Q: A binder has to make a protein surface trade its water for a partner, covering greasy groups without stranding polar ones. Here that surface belongs to a cytochrome c domain-containing protein from Planctomycetota, and the partner is a 65-residue minibinder.

Target sequence: MRSKAIVSFLFSGSLFCLSFSNIFADEVDTDAIYAEKCALCHGEDGKGTPTGINFGVKNFTDQDWLKSRTVDDFTNSITNGNPDNPNYLPFGDILSEEEIAAMANYVMGRFKQ

Starting binder: SLRLLLQLLLSLLSSGKMTKSEMQSLHQDFQKEIKKRKKDDGDDDSDRRAEKFFSFMYEDFMKNN

The predicted pose of the binder on its target:
């Protein structure tokens, strides 16, 4: 009991120190990336603009679909495109790996309930 | 490069300040870069998707402006 509590306390402390690194991660402005590169087709509400709907984009607020996805699924689709939609632009050469990972988490965090 | 042309396209479209002349210039540069990449590396799925995307955005922009 004591050793597990000590490890838990130290782990919480280490996690808090790792939060300092997350302060520097604020340099990836996911809101700006979404507005500039994604919202044109997906919309600020994630439901799809008329242009995006014509492209066949998915509705990010569809919880059945969204809950079937993982962060890795979004990372792959953003990087390489979506094999089920040949119109989907791959961002692997437009965004860095760090930016793509941040955007995958952003979509999951913003629209998943 | 192709990536810079795509980044510029998306930035200008999202700003709402793109002119027809800018779109036509980007279209010409994009086609030249795609032709170069096909010659150097052959067909690539990523390049085909970018080409389809640019063609759609070009046509949509020209119809509405």

What kind of evidence is there?

A: Every structure and binding effect here is computed, not measured.

Q: How does the candidate with L10F and K52H affect affinity?

A: Predicted affinity increases, making it the current lead. The starting binder has no reliable placement on the target. Now Phe10, in helix 1, nestles among target Lys37, Leu40, Leu89 and Phe91, while His52, in helix 3, hydrogen-bonds to target Asn87. An aromatic ring plausibly suits the greasy patch and an imidazole the amide, but their contributions cannot be separated.

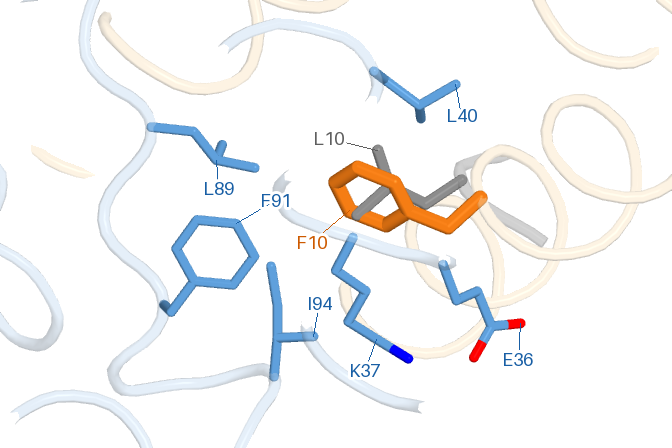
L10F is shown with the old side chain gray, the new one orange, and target residues including Lys37, Leu40, Leu89 and Phe91 blue. These views use one predicted model apiece and draw its polar contacts as dashes; the discussion ignores those that don't recur across predictions.

Q: Is F56A an upgrade over the current lead?

A: Yes, it's a predicted upgrade, and it is kept. This helix 3 position rests against target Phe55 as either phenylalanine or alanine. Since a methyl group maintains the contact, the ring may be more bulk than the spot comfortably holds.

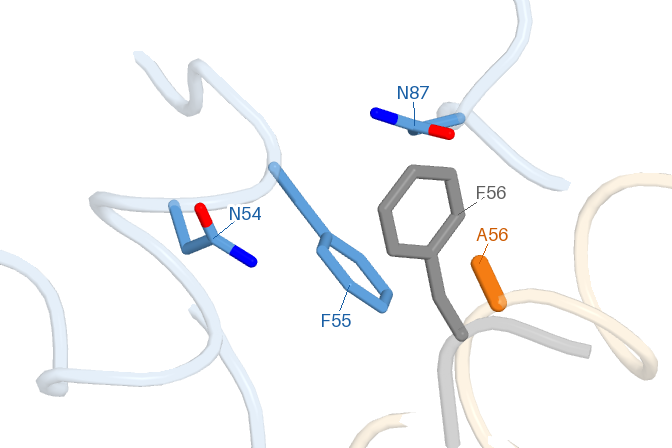
F56A is shown beside target Asn54, Phe55 and Asn87.

Q: What's the binding verdict on R49E?

A: Unfavorable: much weaker predicted binding, so the lead stands. Binder Arg49, in helix 3, hydrogen-bonds to the backbone of target Asn82 and lies against target Pro90. With glutamate, the binder has no dependable position. The shorter, negative side chain cannot donate a hydrogen bond, which probably matters here.

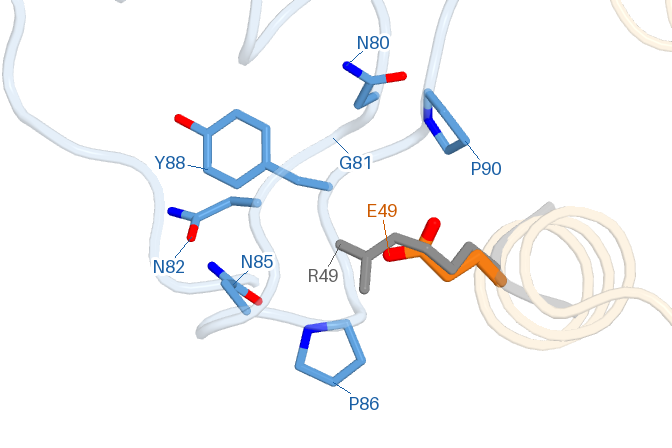
R49E is overlaid on the earlier design's pose, near target Asn82, Tyr88 and Pro90.

Q: Does Q7L with S11K sacrifice binding strength?

A: No, modelled strength improves, and both helix 1 substitutions carry forward. Binder Gln7 only grazes target Ile94, and Leu7 brushes target Lys37 as well. Position 11 just reaches target Glu36 before and after. Lysine could offer charge attraction and leucine some nonpolar cover, but such light contacts explain little.

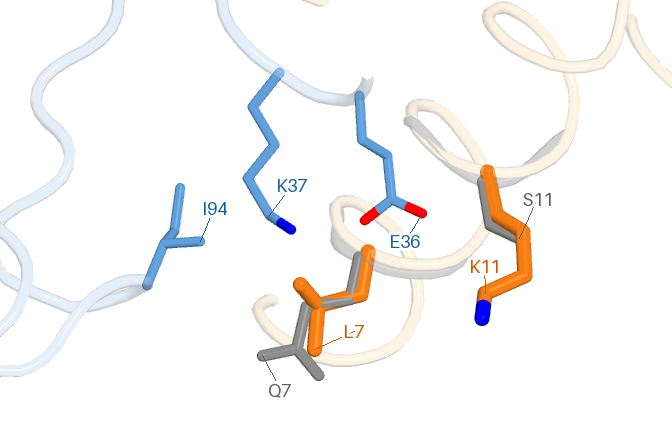
Q7L and S11K are shown with target Glu36, Lys37 and Ile94.

Q: Is the candidate with R3L and F53P expected to keep, gain or lose binding?

A: It is likely to lose a great deal, and it is dropped. In helix 1, Arg3 touches target Ile94 and hydrogen-bonds to its backbone; in helix 3, Phe53 meets target Phe55 and Leu89. The candidate cannot be placed reliably. Leucine's side chain cannot hydrogen-bond, while proline removes an aromatic ring and may distort the helix.

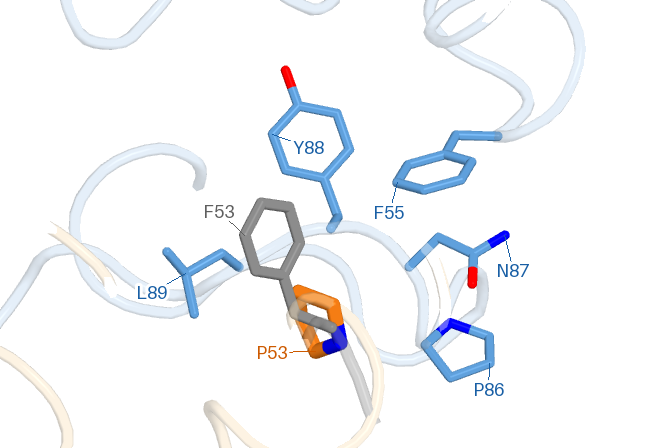
F53P is overlaid on the earlier design's pose, near target Phe55 and Leu89.

Q: What do F10M and F53L together do to affinity?

A: Predicted affinity falls sharply, so both phenylalanines stay. Binder Phe10 and Phe53 each touch target Leu89, with the first also reaching Lys37, Leu40 and Phe91 and the second Phe55. Their replacements leave no convincing complex. Both are still hydrophobic, suggesting that shape matters at one position or both.

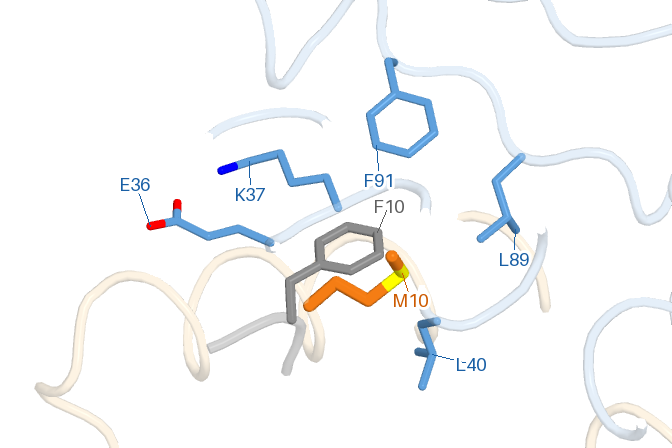
F10M is shown among target Lys37, Leu40, Leu89 and Phe91.

Q: Is K17E with S46W an upgrade?

A: No, it's a sideways move in the predictions, and neither is kept. Binder position 17, in a loop, makes no lasting target contact either way. Ser46, in helix 3, hydrogen-bonds to target Asp93; tryptophan instead bonds to the backbone of target Pro90 and covers Pro90, Asp93 and Ile94. Elsewhere, binder Leu6 gains contact with target Leu89, while binder Arg3 loses its hydrogen bond to Ile94. The gains and losses may cancel.

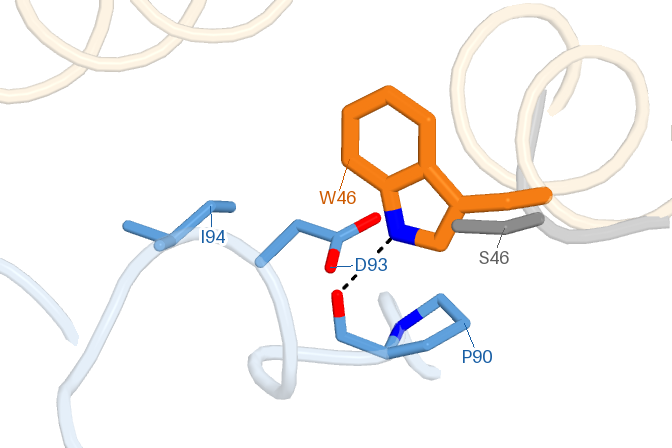
S46W is shown beside target Pro90, Asp93 and Ile94.

Q: What's the verdict on L6G with M57F?

A: Unfavorable: far weaker computed binding, leaving the lead unchanged. Leu6, in helix 1, leans on target Ile94, and Met57, in helix 3, on target Phe55. After the substitutions, the binder's position is uncertain. Glycine removes a side chain and tends to loosen helices, and a rigid ring may not fit where flexible methionine does.

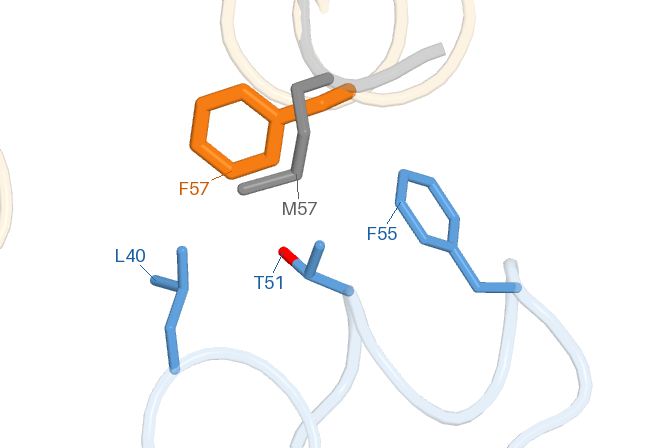
M57F is shown with target Leu40, Thr51 and Phe55.

Q: Does L7M with F10M sacrifice strength?

A: Yes, much predicted strength is sacrificed, and neither is adopted. Binder Met7 meets target Ile94 more fully than leucine does, though it no longer brushes Lys37. Binder Met10 retains target Lys37, Leu40 and Phe91 but misses Leu89. Both candidates containing F10M fare badly, which points toward a need for the broad ring, although neither isolates it.

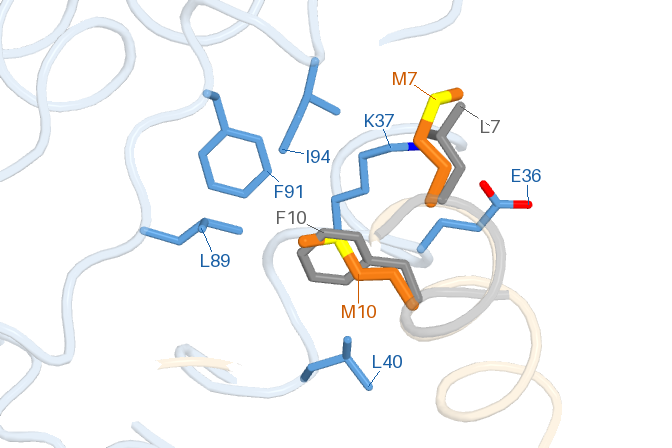
F10M and L7M are shown with target Lys37, Leu40, Leu89, Phe91 and Ile94.

Q: Should R3K with I34Y keep, gain or lose binding?

A: It is expected to gain, and becomes the current lead. Binder Lys3 still lies against target Ile94 but lacks arginine's backbone hydrogen bond, so that bond seems dispensable. Position 34, in helix 2, has no persistent target contact before or after. Binder Met57 now also reaches target Thr51, perhaps through a small shift that cannot be assigned to either substitution.

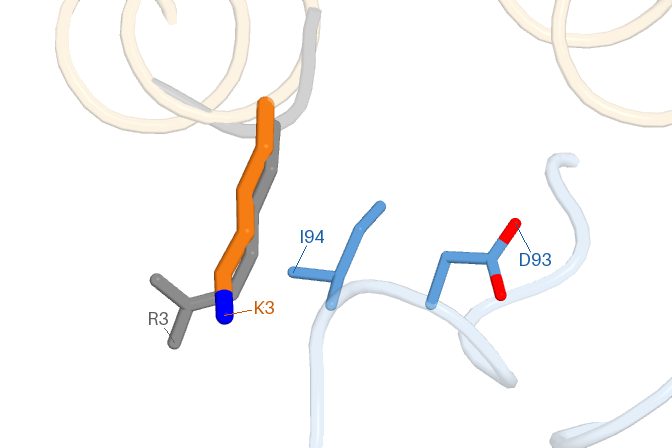
R3K is shown beside target Asp93 and Ile94.

Q: How does affinity respond to L13I with M57Q?

A: Modelled affinity drops steeply, and the lead stays. Leu13, in helix 1, contacts target Leu40, while binder Met57 spans target Thr51 and Phe55. The candidate finds no well-defined arrangement. Isoleucine branches closer to the backbone, and glutamine brings a polar amide to a largely nonpolar contact; either could spoil the fit.

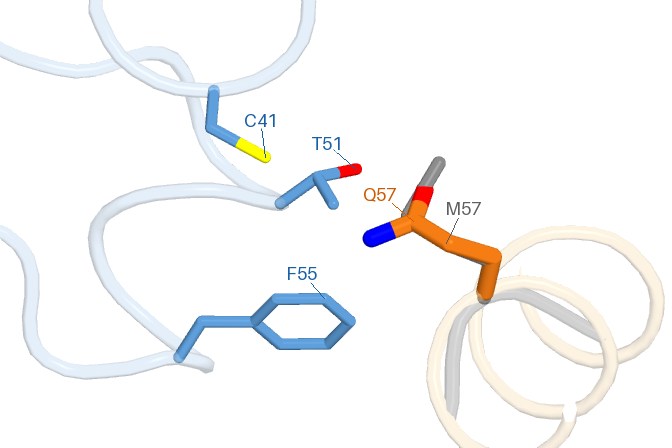
M57Q is overlaid on the earlier design's pose, near target Cys41, Thr51 and Phe55.

Q: Is L5F with E22I an upgrade over the current lead?

A: Yes, it's a computed upgrade, and both carry forward. Neither position 5 in helix 1 nor position 22 in helix 2 steadily touches the target, with old or new side chains. The contacts don't explain this gain; an effect on the binder's own fold is one possibility.

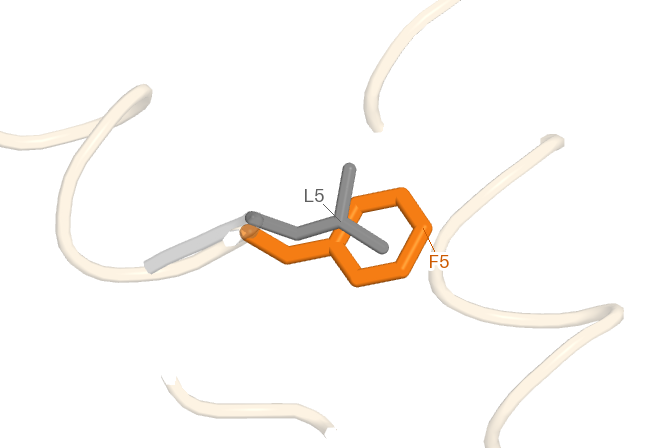
L5F is shown with no target residue close enough to be drawn.

Q: What's the binding verdict on F10R with D60N?

A: Unfavorable: binding is predicted to be much weaker, and both are discarded. Binder Phe10 occupies the patch around target Leu40, Leu89 and Phe91, and Asp60, in helix 3, hydrogen-bonds to target Thr51. No trustworthy placement remains. Arginine would put positive charge in a greasy site beside target Lys37, and neutral asparagine may accept the hydrogen bond less strongly.

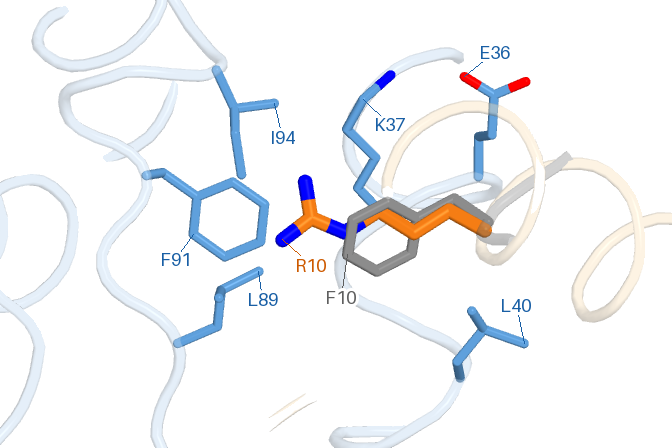
F10R is overlaid on the earlier design's pose, among target Lys37, Leu40, Leu89 and Phe91.

Q: Does F53Q with M57I cost binding strength?

A: Yes, the predicted cost is large, so the lead holds. Binder Phe53 sits against target Leu89, and binder Met57 against target Thr51 and Phe55; the candidate's own contacts are too uncertain to describe. Swapping a ring for an amide and a long chain for a shorter, branched one probably erodes this nonpolar face of helix 3.

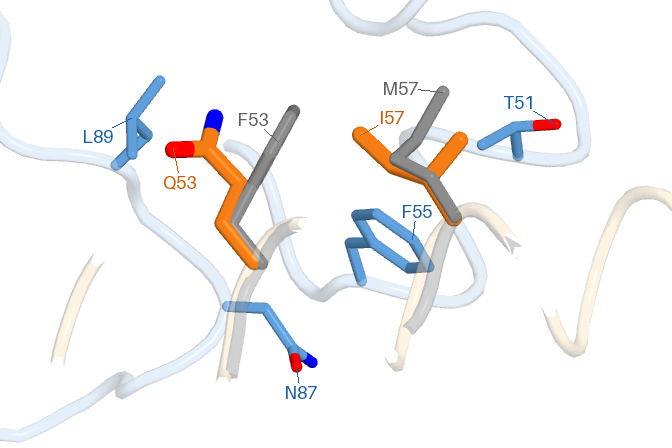
F53Q and M57I are overlaid on the earlier design's pose, near target Thr51, Phe55, Asn87 and Leu89.

Q: Is L13E with H52D expected to keep, gain or lose binding?

A: It is likely to lose heavily, and is set aside. Binder Leu13 touches target Leu40, while binder His52 rests on target Pro86 and Asn87 and hydrogen-bonds to the latter. With the two acids, no clear binding mode emerges. Carboxylates are costly to strip of water, which could hurt at either spot.

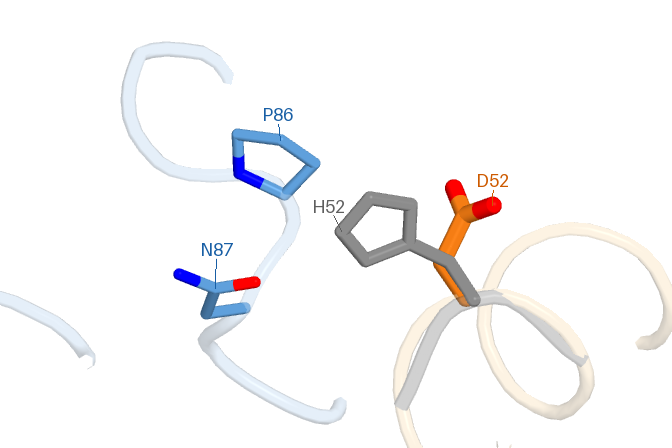
H52D is overlaid on the earlier design's pose, beside target Pro86 and Asn87.

Q: What is the effect of K3M with H52N on affinity?

A: Computed affinity decreases greatly, and neither is kept. Binder Met3 preserves lysine's contact with target Ile94. Binder Asn52, however, only skims target Pro86 and Asn87, and histidine's hydrogen bond is gone. That makes position 52 the likelier cause, though losing the charge at position 3 may contribute.

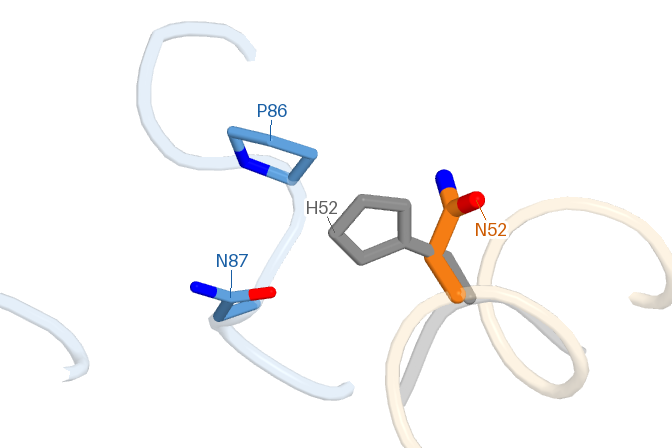
H52N is shown beside target Pro86 and Asn87.

Q: Is L6I with R49L an upgrade?

A: No, it's a large predicted downgrade, and the lead is unchanged. Binder Ile6 keeps target Ile94 but loses Leu89. Binder Leu49 still meets target Pro90, without arginine's hydrogen bonds to the backbone of target Asn82 and Tyr88. As with R49E, the missing donors probably matter, though L6I may share the blame.

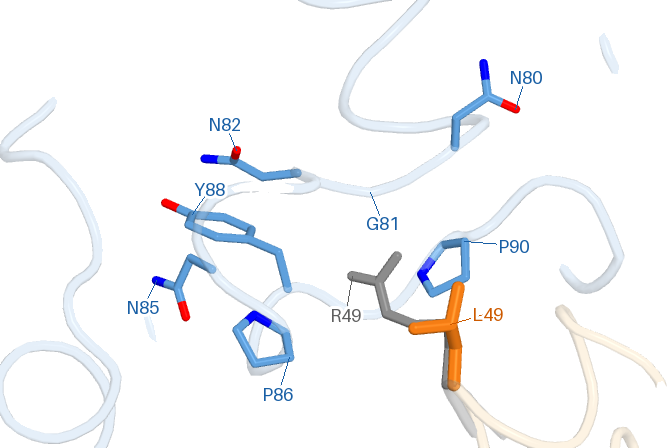
R49L is shown with target Asn82, Tyr88 and Pro90.

Q: What's the verdict on L6V with F10I?

A: Unfavorable: far weaker modelled binding, so neither is adopted. Binder Leu6 covers target Leu89 and Ile94, next to the patch that binder Phe10 fills. With the replacements, the binder has no settled position. Both are smaller and branch near the backbone, so they may fall short of the target or weaken helix 1.

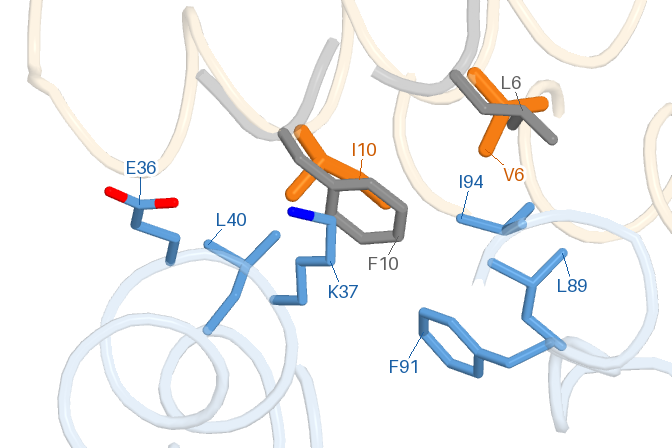
F10I and L6V are shown with target Lys37, Leu40, Leu89, Phe91 and Ile94.

Q: Which candidate is best overall?

A: The one carrying R3K, L5F, Q7L, L10F, S11K, E22I, I34Y, K52H and F56A. It is predicted to bind far better than the start, with a confidently modelled interface.

Final binder: SLKLFLLLLFKLLSSGKMTKSIMQSLHQDFQKEYKKRKKDDGDDDSDRRAEHFFSAMYEDFMKNN

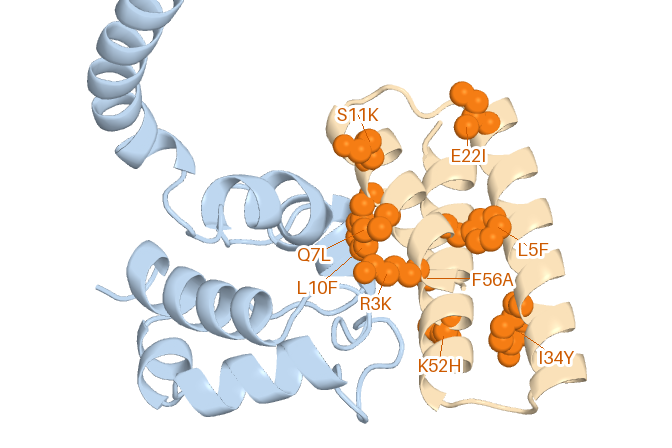
The whole final complex is shown with the target pale blue, the binder pale orange, and side chains that differ from the start as orange spheres.

Q: What does this target want from a binder?

A: The predictions favor closely fitted nonpolar side chains on helices 1 and 3. Helix 1 offers aromatic Phe10 to target Lys37, Leu40, Leu89 and Phe91, flanked by Leu6 on target Leu89 and Ile94 and Leu13 on target Leu40. Helix 3 offers Phe53 to target Leu89, small Ala56 to target Phe55, and flexible Met57 to target Thr51 and Phe55.

Around these, they favor matched polar groups. Binder Arg49 donates hydrogen bonds to the target's loop backbone, while binder His52, Ser46 and Asp60 bond to target Asn87, Asp93 and Thr51, respectively. Binder Lys11 forms a salt bridge with target Glu36.

They disfavor an acid at binder position 49 and prefer alanine to phenylalanine at 56. Less certainly, because the substitutions come in pairs, they argue against removing the rings at 10, 52 and 53, shortening or rebranching the leucines at 6 and 13, replacing Met57, or putting proline or glycine in the contact helices.